User: The target is an archaeal S-adenosyl-l-methionine hydroxide adenosyltransferase.

Target sequence: MITLTTDFGLQDPYVSEMKAVIFKICSNAKIVDITHNVSKFDIRMGAFILAAASTYFPENTIHVAVIDPGVGTKRRALLIETSKNYFIGPDNGLLVLAAEKQGINQIYELKNSNLMEIQVSNTFHGRDIFAPAAAHLQNGVNPNLFGSKIKELRKPDFTQVFKSSKSLIGEVLYIDSFGNIITNICIDDFIQNPFGRNLTIKTANSKYTLKFCKSYSEAKKGDLLILFGSHSFLEISANQNNAADLTMIKIGDKIAILNP

Starting nanobody, numbered sequentially: QVQLQESGGGLVQPGGSLRLSCAASGDIDSFLRLGWYRQSPGKQRELVATIHDGEGTYHVYSVKGRFTISRENAKNAWYLQMNSLKPEDTGVYYCHALDDDIRESWGQGTQVTVSS

Computed backbone of the complex, before any changes:
Amino acid sequence: MITLTTDFGLQDPYVSEMKAVIFKICSNAKIVDITHNVSKFDIRMGAFILAAASTYFPENTIHVAVIDPGVGTKRRALLIETSKNYFIGPDNGLLVLAAEKQGINQIYELKNSNLMEIQVSNTFHGRDIFAPAAAHLQNGVNPNLFGSKIKELRKPDFTQVFKSSKSLIGEVLYIDSFGNIITNICIDDFIQNPFGRNLTIKTANSKYTLKFCKSYSEAKKGDLLILFGSHSFLEISANQNNAADLTMIKIGDKIAILNP
Amino acid sequence: QVQLQESGGGLVQPGGSLRLSCAASGDIDSFLRLGWYRQSPGKQRELVATIHDGEGTYHVYSVKGRFTISRENAKNAWYLQMNSLKPEDTGVYYCHALDDDIRESWGQGTQVTVSS
Repeated sequence: MITLTTDFGLQDPYVSEMKAVIFKICSNAKIVDITHNVSKFDIRMGAFILAAASTYFPENTIHVAVIDPGVGTKRRALLIETSKNYFIGPDNGLLVLAAEKQGINQIYELKNSNLMEIQVSNTFHGRDIFAPAAAHLQNGVNPNLFGSKIKELRKPDFTQVFKSSKSLIGEVLYIDSFGNIITNICIDDFIQNPFGRNLTIKTANSKYTLKFCKSYSEAKKGDLLILFGSHSFLEISANQNNAADLTMIKIGDKIAILNP
Repeated sequence: QVQLQESGGGLVQPGGSLRLSCAASGDIDSFLRLGWYRQSPGKQRELVATIHDGEGTYHVYSVKGRFTISRENAKNAWYLQMNSLKPEDTGVYYCHALDDDIRESWGQGTQVTVSS
């Protein structure tokens, strides 16, 4: 199974061109669209959506993600093998959250031109590099044939949580349509089990003492709370209200959890 | 509001070394995160290195083993020791601080040029 996550939308032909290349190489491919409505060039949004959605797919699924403002530059093209799934896309942070959640086993740079389209443009590696790689991998090509092994990924700020004994420092990845504030902080970033505790959360303008709950209903109507959402990231929410409106927290804001 | 001042930039040959300094106008003991960012010509500003709570450091892969961030709380300062400099390290370097109220402060930037 091959999934697609892009910022191309569906009005332009780019998604259909990627699918056509996949079917040309692997005629029985199963293709599932995660989304094509990532905001243009929004690597953070794409990384969150990929990390949230990819956990639900069966083992050996091949995730192709293309939000690629650096296309045609020196940025690397990646195949990441994890303990569960494969991730294919640019080395710009897009794959990092999803791949790290699944346990990275090996990273390959896509260098083998025999596993690419015959003519590789400088503007559409999604069609010419990533789609062909996914189709060949689906056909059973050994990952080590795609190119050389590499040791580390490019990791922008939003992919990292800075931890000490005194604080966790993360940032806002996404604000959903309900106003829930989704951060890059995961359960594994905590030293102690956070459930049931009141945690101090600082932002640039405010300080909150909020209960770490299992569900929205553990807070009174209108009250702020924290929980792990279905996406497994720490979320600042309000029971039957809009947490983003109540707090004025924005995407990209730094969030500190004190004494985690 | 804390003000930040960078120093130590300049022109250096490939393989050379520079030490950047950031001086803060106030006490940095309680700051949650201190950092260095850089902006290469025609690119977005990117993280280079951070140090937080006096214990943990992080360096991006491209500089790991070549650059070292450090802090000196008594002088309200932190540093970036840059060794084995490469032409791709050329850019404007900014110091950054996140205080215990989650306020971000930025320096004005110092130019680093690595050329033969």

Reply: All structures and binding effects here are computed predictions, not experimental measurements.

User: The first trial is Y58M in the nanobody's CDR2, where Tyr58 rests against target Gln160. Is predicted binding stronger or weaker?

Reply: Neither; about equal. Met58 only grazes target Gln160 and Phe162, so the aromatic contact seems to matter little. The starting design remains the current lead.

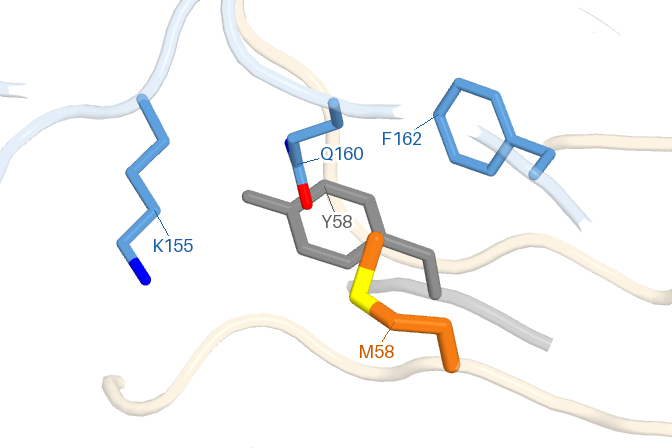
Y58M near target Gln160 and Phe162, with the old side chain gray, the new one orange and target residues blue. In every panel, a dashed line is a polar contact in that particular model; the text counts only contacts that most of the models share.

User: His52 in CDR2 touches target Phe162, Lys163 and Ser164, hydrogen-bonding to the Lys163 backbone. In CDR3, Ile102 lies against target Lys202, Thr203, Ala204, Lys254 and Ala256, while Glu104 brushes Lys254. Could H52E, I102E and E104L boost affinity?

Reply: No, they likely reduce it sharply. No reliable binding arrangement emerges. Putting charges at two packed positions may be costly, but the swaps cannot be judged separately.

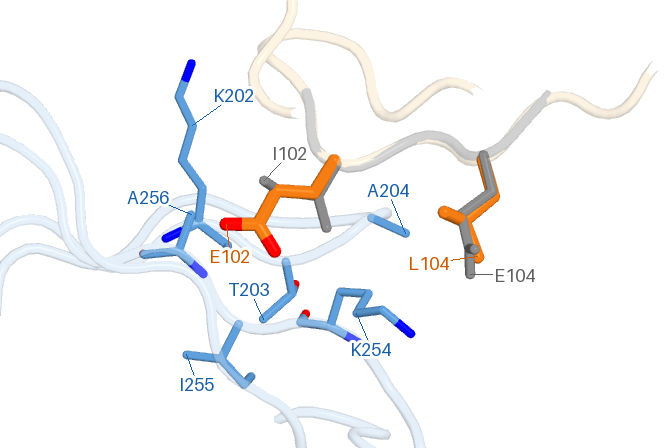
I102E and E104L overlaid on the earlier pose, near target Lys202, Thr203 and Lys254.

User: Glu55 in CDR2 has no lasting target contact. Is E55T likely to strengthen binding?

Reply: No, it is predicted to be neutral and is not kept. Thr55 also makes no lasting contact, and His52 lets go of target Lys163 at little apparent cost.

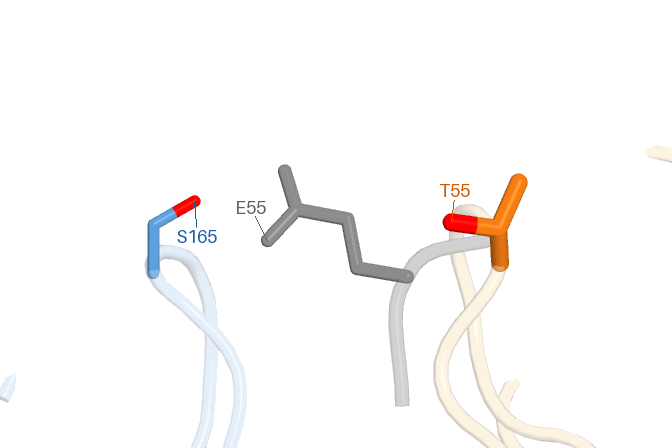
E55T near target Ser165.

User: Leu98 in CDR3 sits against target Ile169 and Lys254. What's the verdict on L98P with Y58I and I102L, which also alter the contacts with target Gln160 and the patch around Lys202?

Reply: Unfavourable, with much weaker predicted binding and no dependable pose. Proline might distort the base of CDR3, though the other swaps could contribute.

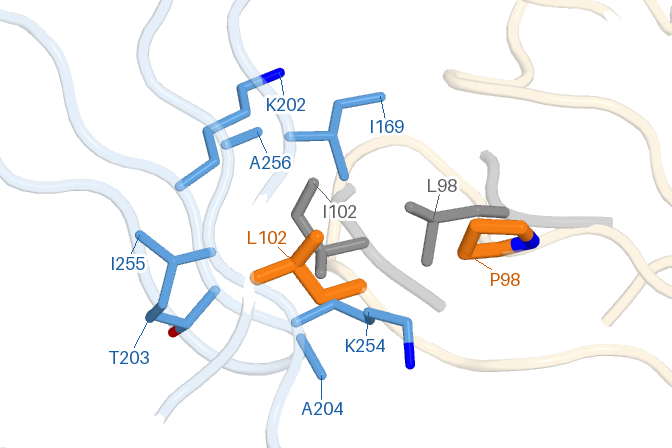
L98P and I102L overlaid on the earlier pose, near target Ile169, Lys202 and Lys254.

User: Asp53 in CDR2 hydrogen-bonds to target Ser164, and Asp101 in CDR3 forms a salt bridge with target Lys202, beside Ile102's patch. With D53Y, D101M and I102H, is predicted binding stronger or weaker?

Reply: Far weaker, and the nanobody cannot be placed with confidence. Removing two acids near a lysine-rich surface while changing the packing at 102 may be too much together.

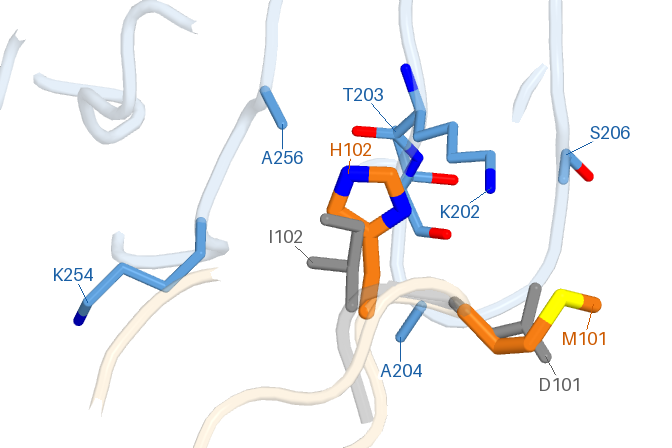
D101M and I102H overlaid on the earlier pose, near target Lys202, Thr203 and Ala204.

User: Could D53G alone, removing the side chain that bonds to target Ser164, boost affinity?

Reply: No, predicted binding stays level. Gly53 hardly reaches that serine, suggesting the hydrogen bond is dispensable in this design. The current lead stands.

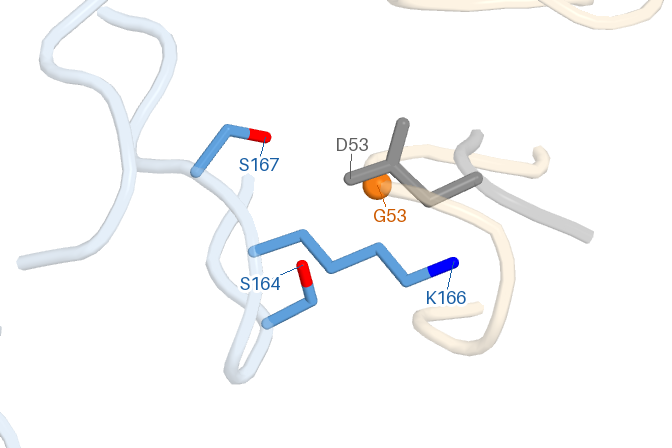
D53G near target Ser164, Lys166 and Ser167.

User: Next door, Gly54 makes no consistent target contact. Is G54D likely to strengthen binding?

Reply: Yes, the predicted gain is large, and this becomes the current lead. Asp54 settles against target Ser164 and hydrogen-bonds to both the backbone and side chain of Ser165. A short carboxylate probably anchors this target loop well, outweighing some packing lost by His52 and Asp53.

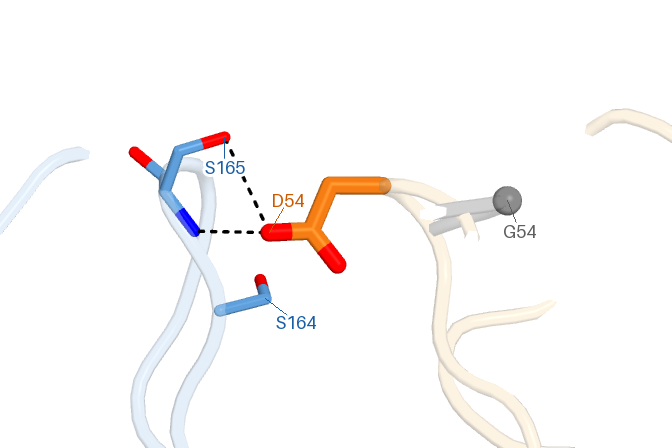
G54D near target Ser164 and Ser165, with the old binder overlaid on the new pose.

User: Asp54 now holds target Ser165, Ile102 touches target Lys202, Thr203, Lys254 and Ala256, and Glu104 leans on Lys254. What's the verdict on D54E, I102V and E104K?

Reply: Strongly unfavourable in the prediction, with no trustworthy pose. Glutamate may be too long for the serine loop, and Lys104 may repel target Lys254, but neither effect is isolated.

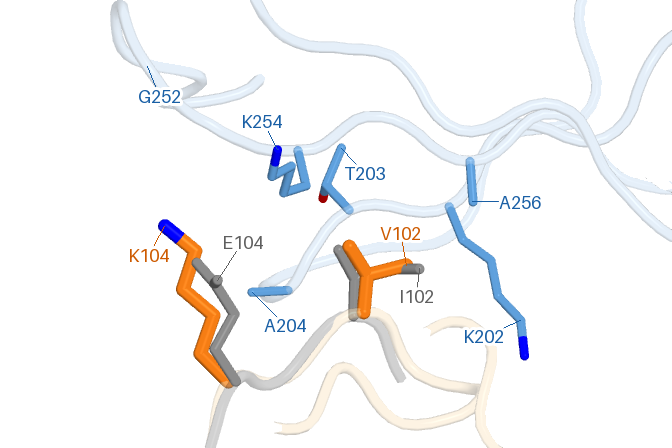
I102V and E104K near target Lys202, Thr203 and Lys254.

User: D54H alone replaces the acid contacting target Ser164 and Ser165. Is predicted binding stronger or weaker?

Reply: Much weaker. His54 finds no stable contact, and renewed packing by His52 and Asp53 does not compensate. The bulkier, largely neutral ring apparently cannot reproduce aspartate's hydrogen bonds.

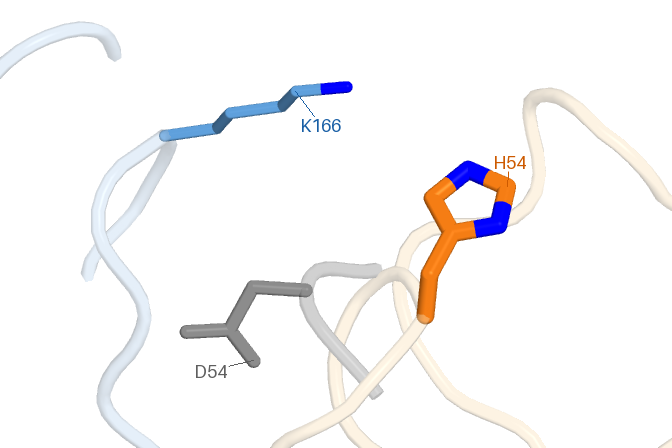
D54H near target Lys166, with the old binder overlaid on the new pose.

User: Leu32 in CDR1 touches target Ile169, while Ile102 and Glu104 both meet target Lys254. Could L32H, I102Q and E104Y boost affinity?

Reply: No, they likely reduce it greatly, leaving the pose uncertain. Making two hydrophobic contacts polar is a plausible cause, although Tyr104 may share the blame.

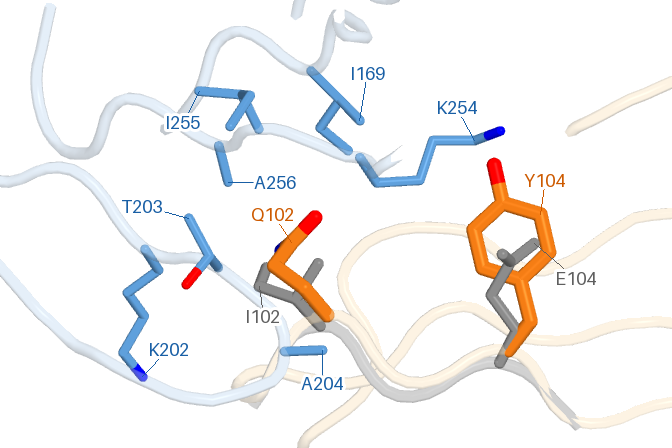
I102Q and E104Y overlaid on the earlier pose, near target Ile169, Lys202 and Lys254.

User: Is I102A alone likely to strengthen binding? It trims the side chain spanning target Lys202, Thr203, Lys254 and Ala256.

Reply: No, it probably weakens it. Ala102 touches target Lys254, Ile255 and Ala256 but loses Lys202 and Thr203. The nanobody shifts, gaining a salt bridge from Glu46 to target Arg154 while losing framework packing on target Asp157 and Phe162. Alanine seems too small to bridge the patch.

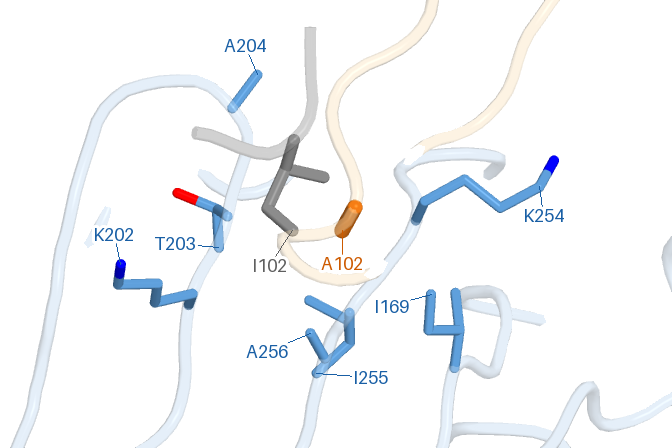
I102A near target Lys202, Thr203, Lys254 and Ala256.

User: Arg33 in CDR1 lies on target Phe162, close to the positive charge of target Lys254. What's the verdict on R33L?

Reply: Favourable: predicted binding improves, making this the current lead. Leu33 contacts target Phe162 and Ile169. It likely suits that hydrophobic pair and relieves charge repulsion, even though Tyr58's hydrogen bond to target Gln160 and Asp101's salt bridge disappear.

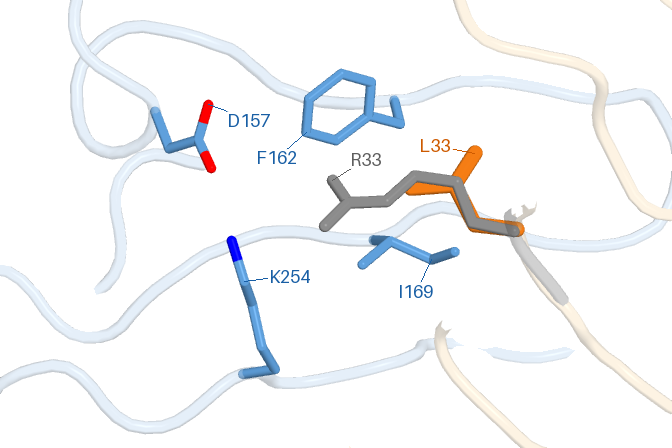
R33L near target Phe162, Ile169 and Lys254.

User: Glu55 still has no lasting contact, Leu98 touches target Ile169, and Ile102 meets target Lys202, Thr203 and Lys254. With E55D, L98I and I102V, is predicted binding stronger or weaker?

Reply: Stronger, and all three enter the current lead. Asp55 stays unengaged, Ile98 reaches target Lys254 as well as Ile169, and Val102 keeps the same partners. Asp101 regains its salt bridge and His52 returns to target Phe162, while Asp53 loses a backbone hydrogen bond to target Lys166. CDR3 may fit more snugly, but no single swap can take the credit.

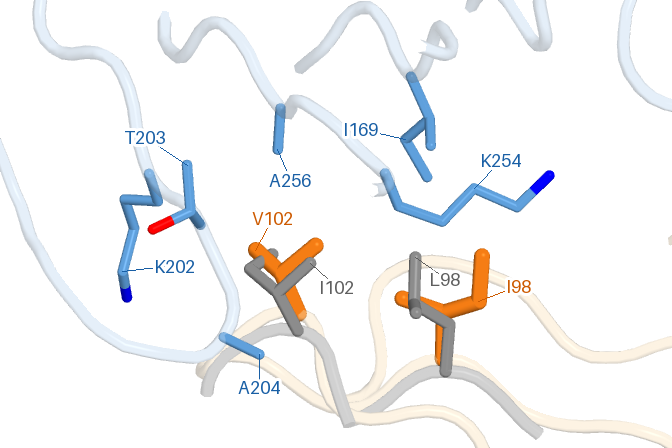
L98I and I102V near target Ile169, Lys202, Thr203 and Lys254.

User: Leu33 and CDR2's Thr50 both touch target Phe162. Asp53 now hydrogen-bonds to target Ser164 and Ser167 and rests on Lys166. Could L33T, T50V and D53N boost affinity?

Reply: No, they likely reduce it. Thr33 and Val50 still touch target Phe162. Asn53 keeps target Ser164 and gains a backbone hydrogen bond to Lys166 but loses Ser167, and His52 loses its bond to target Lys163. Less hydrophobic bulk at 33 or the missing charge at 53 could be responsible.

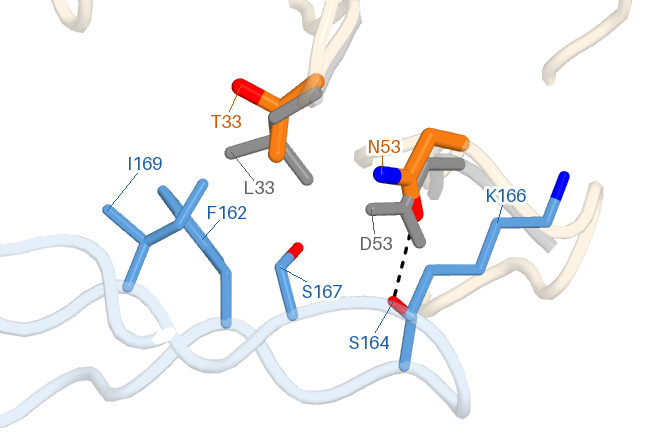
L33T and D53N near target Phe162, Ser164, Lys166 and Ser167.

User: Is D54G likely to strengthen binding in this background, where Asp54 still contacts target Ser164 and Ser165?

Reply: No, it probably weakens it greatly. Gly54 makes no sustained contact, Gln44 loses a hydrogen bond to target Arg154, and Ile98 leaves target Ile169. The aspartate appears to steady the wider interface.

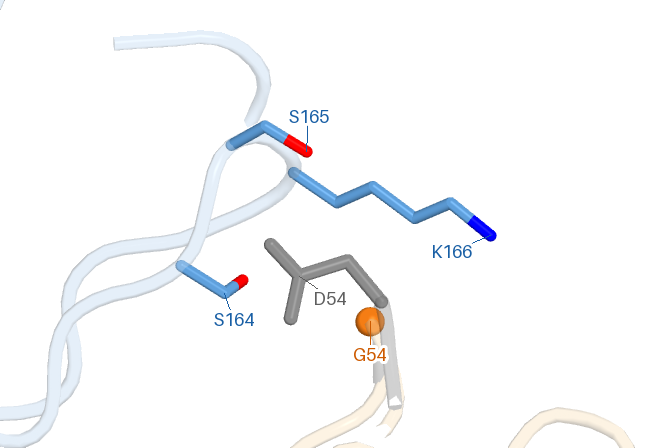
D54G near target Ser164, Ser165 and Lys166.

User: What's the verdict on L33I, D53R and E104D? The old residues touch target Phe162, the Ser164 to Ser167 stretch and Lys254, respectively.

Reply: Unfavourable, with far weaker predicted binding and no convincing pose. A long, positive arginine beside target Lys166 is a reasonable suspect, though it is not tested alone.

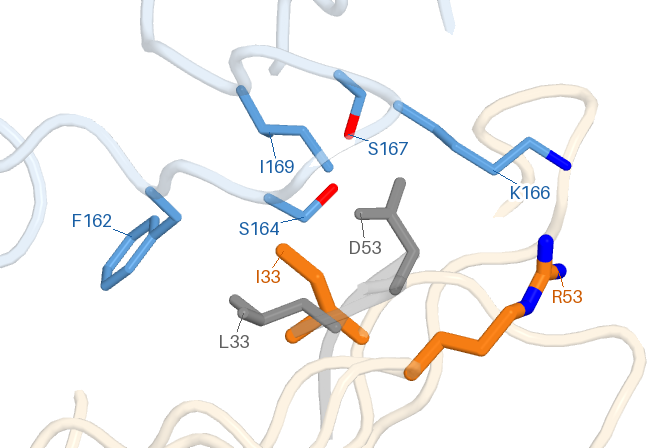
L33I and D53R near target Phe162, Lys166 and Ser167.

User: Asp100 in CDR3 hydrogen-bonds to target Lys202 through its own backbone. With D100G, is predicted binding stronger or weaker?

Reply: Neither; about equal, so Asp100 stays. Gly100 makes the same bond, which presumably needs no side chain.

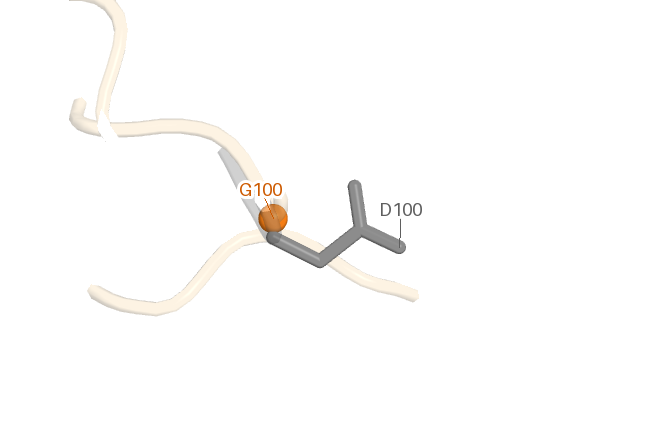
Close-up of D100G, with no target residue near enough to be drawn.

User: Which design comes out best, and what does this target want?

Reply: The best carries R33L, G54D, E55D, L98I and I102V. Its predicted binding is far stronger than at the start, with a confidently modelled interface.

Final sequence: QVQLQESGGGLVQPGGSLRLSCAASGDIDSFLLLGWYRQSPGKQRELVATIHDDDGTYHVYSVKGRFTISRENAKNAWYLQMNSLKPEDTGVYYCHAIDDDVRESWGQGTQVTVSS

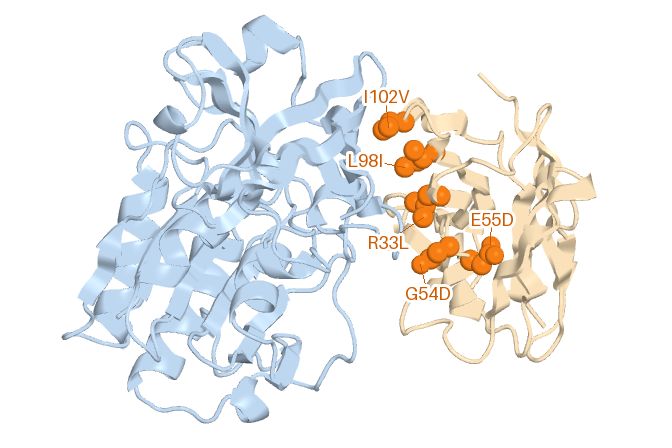
The final complex, with the target pale blue, the nanobody pale orange and side chains that differ from the start as orange spheres.

Above all, the predictions favor aspartate at nanobody position 54, hydrogen-bonding to target Ser165. They also favor hydrophobic cover for target Phe162 and Ile169, with leucine at 33 supported by Leu32 and Ile98. Position 102 suits a branched hydrophobic residue, valine or isoleucine, across target Lys202, Thr203 and Lys254.

Asp53, Asp101 and Glu104 complement nearby target lysines, and His52 and framework Tyr37 add hydrogen bonds to target Lys163 and Asp157, though none is shown to be essential. Positions 55, 58 and 100 tolerate the single swaps tried.

The predictions argue against glycine or histidine at 54, alanine at 102 and arginine at 33. More tentatively, since the evidence comes from combined swaps, avoid polar residues at 102, proline at 98 and new positive charges facing the target's lysines.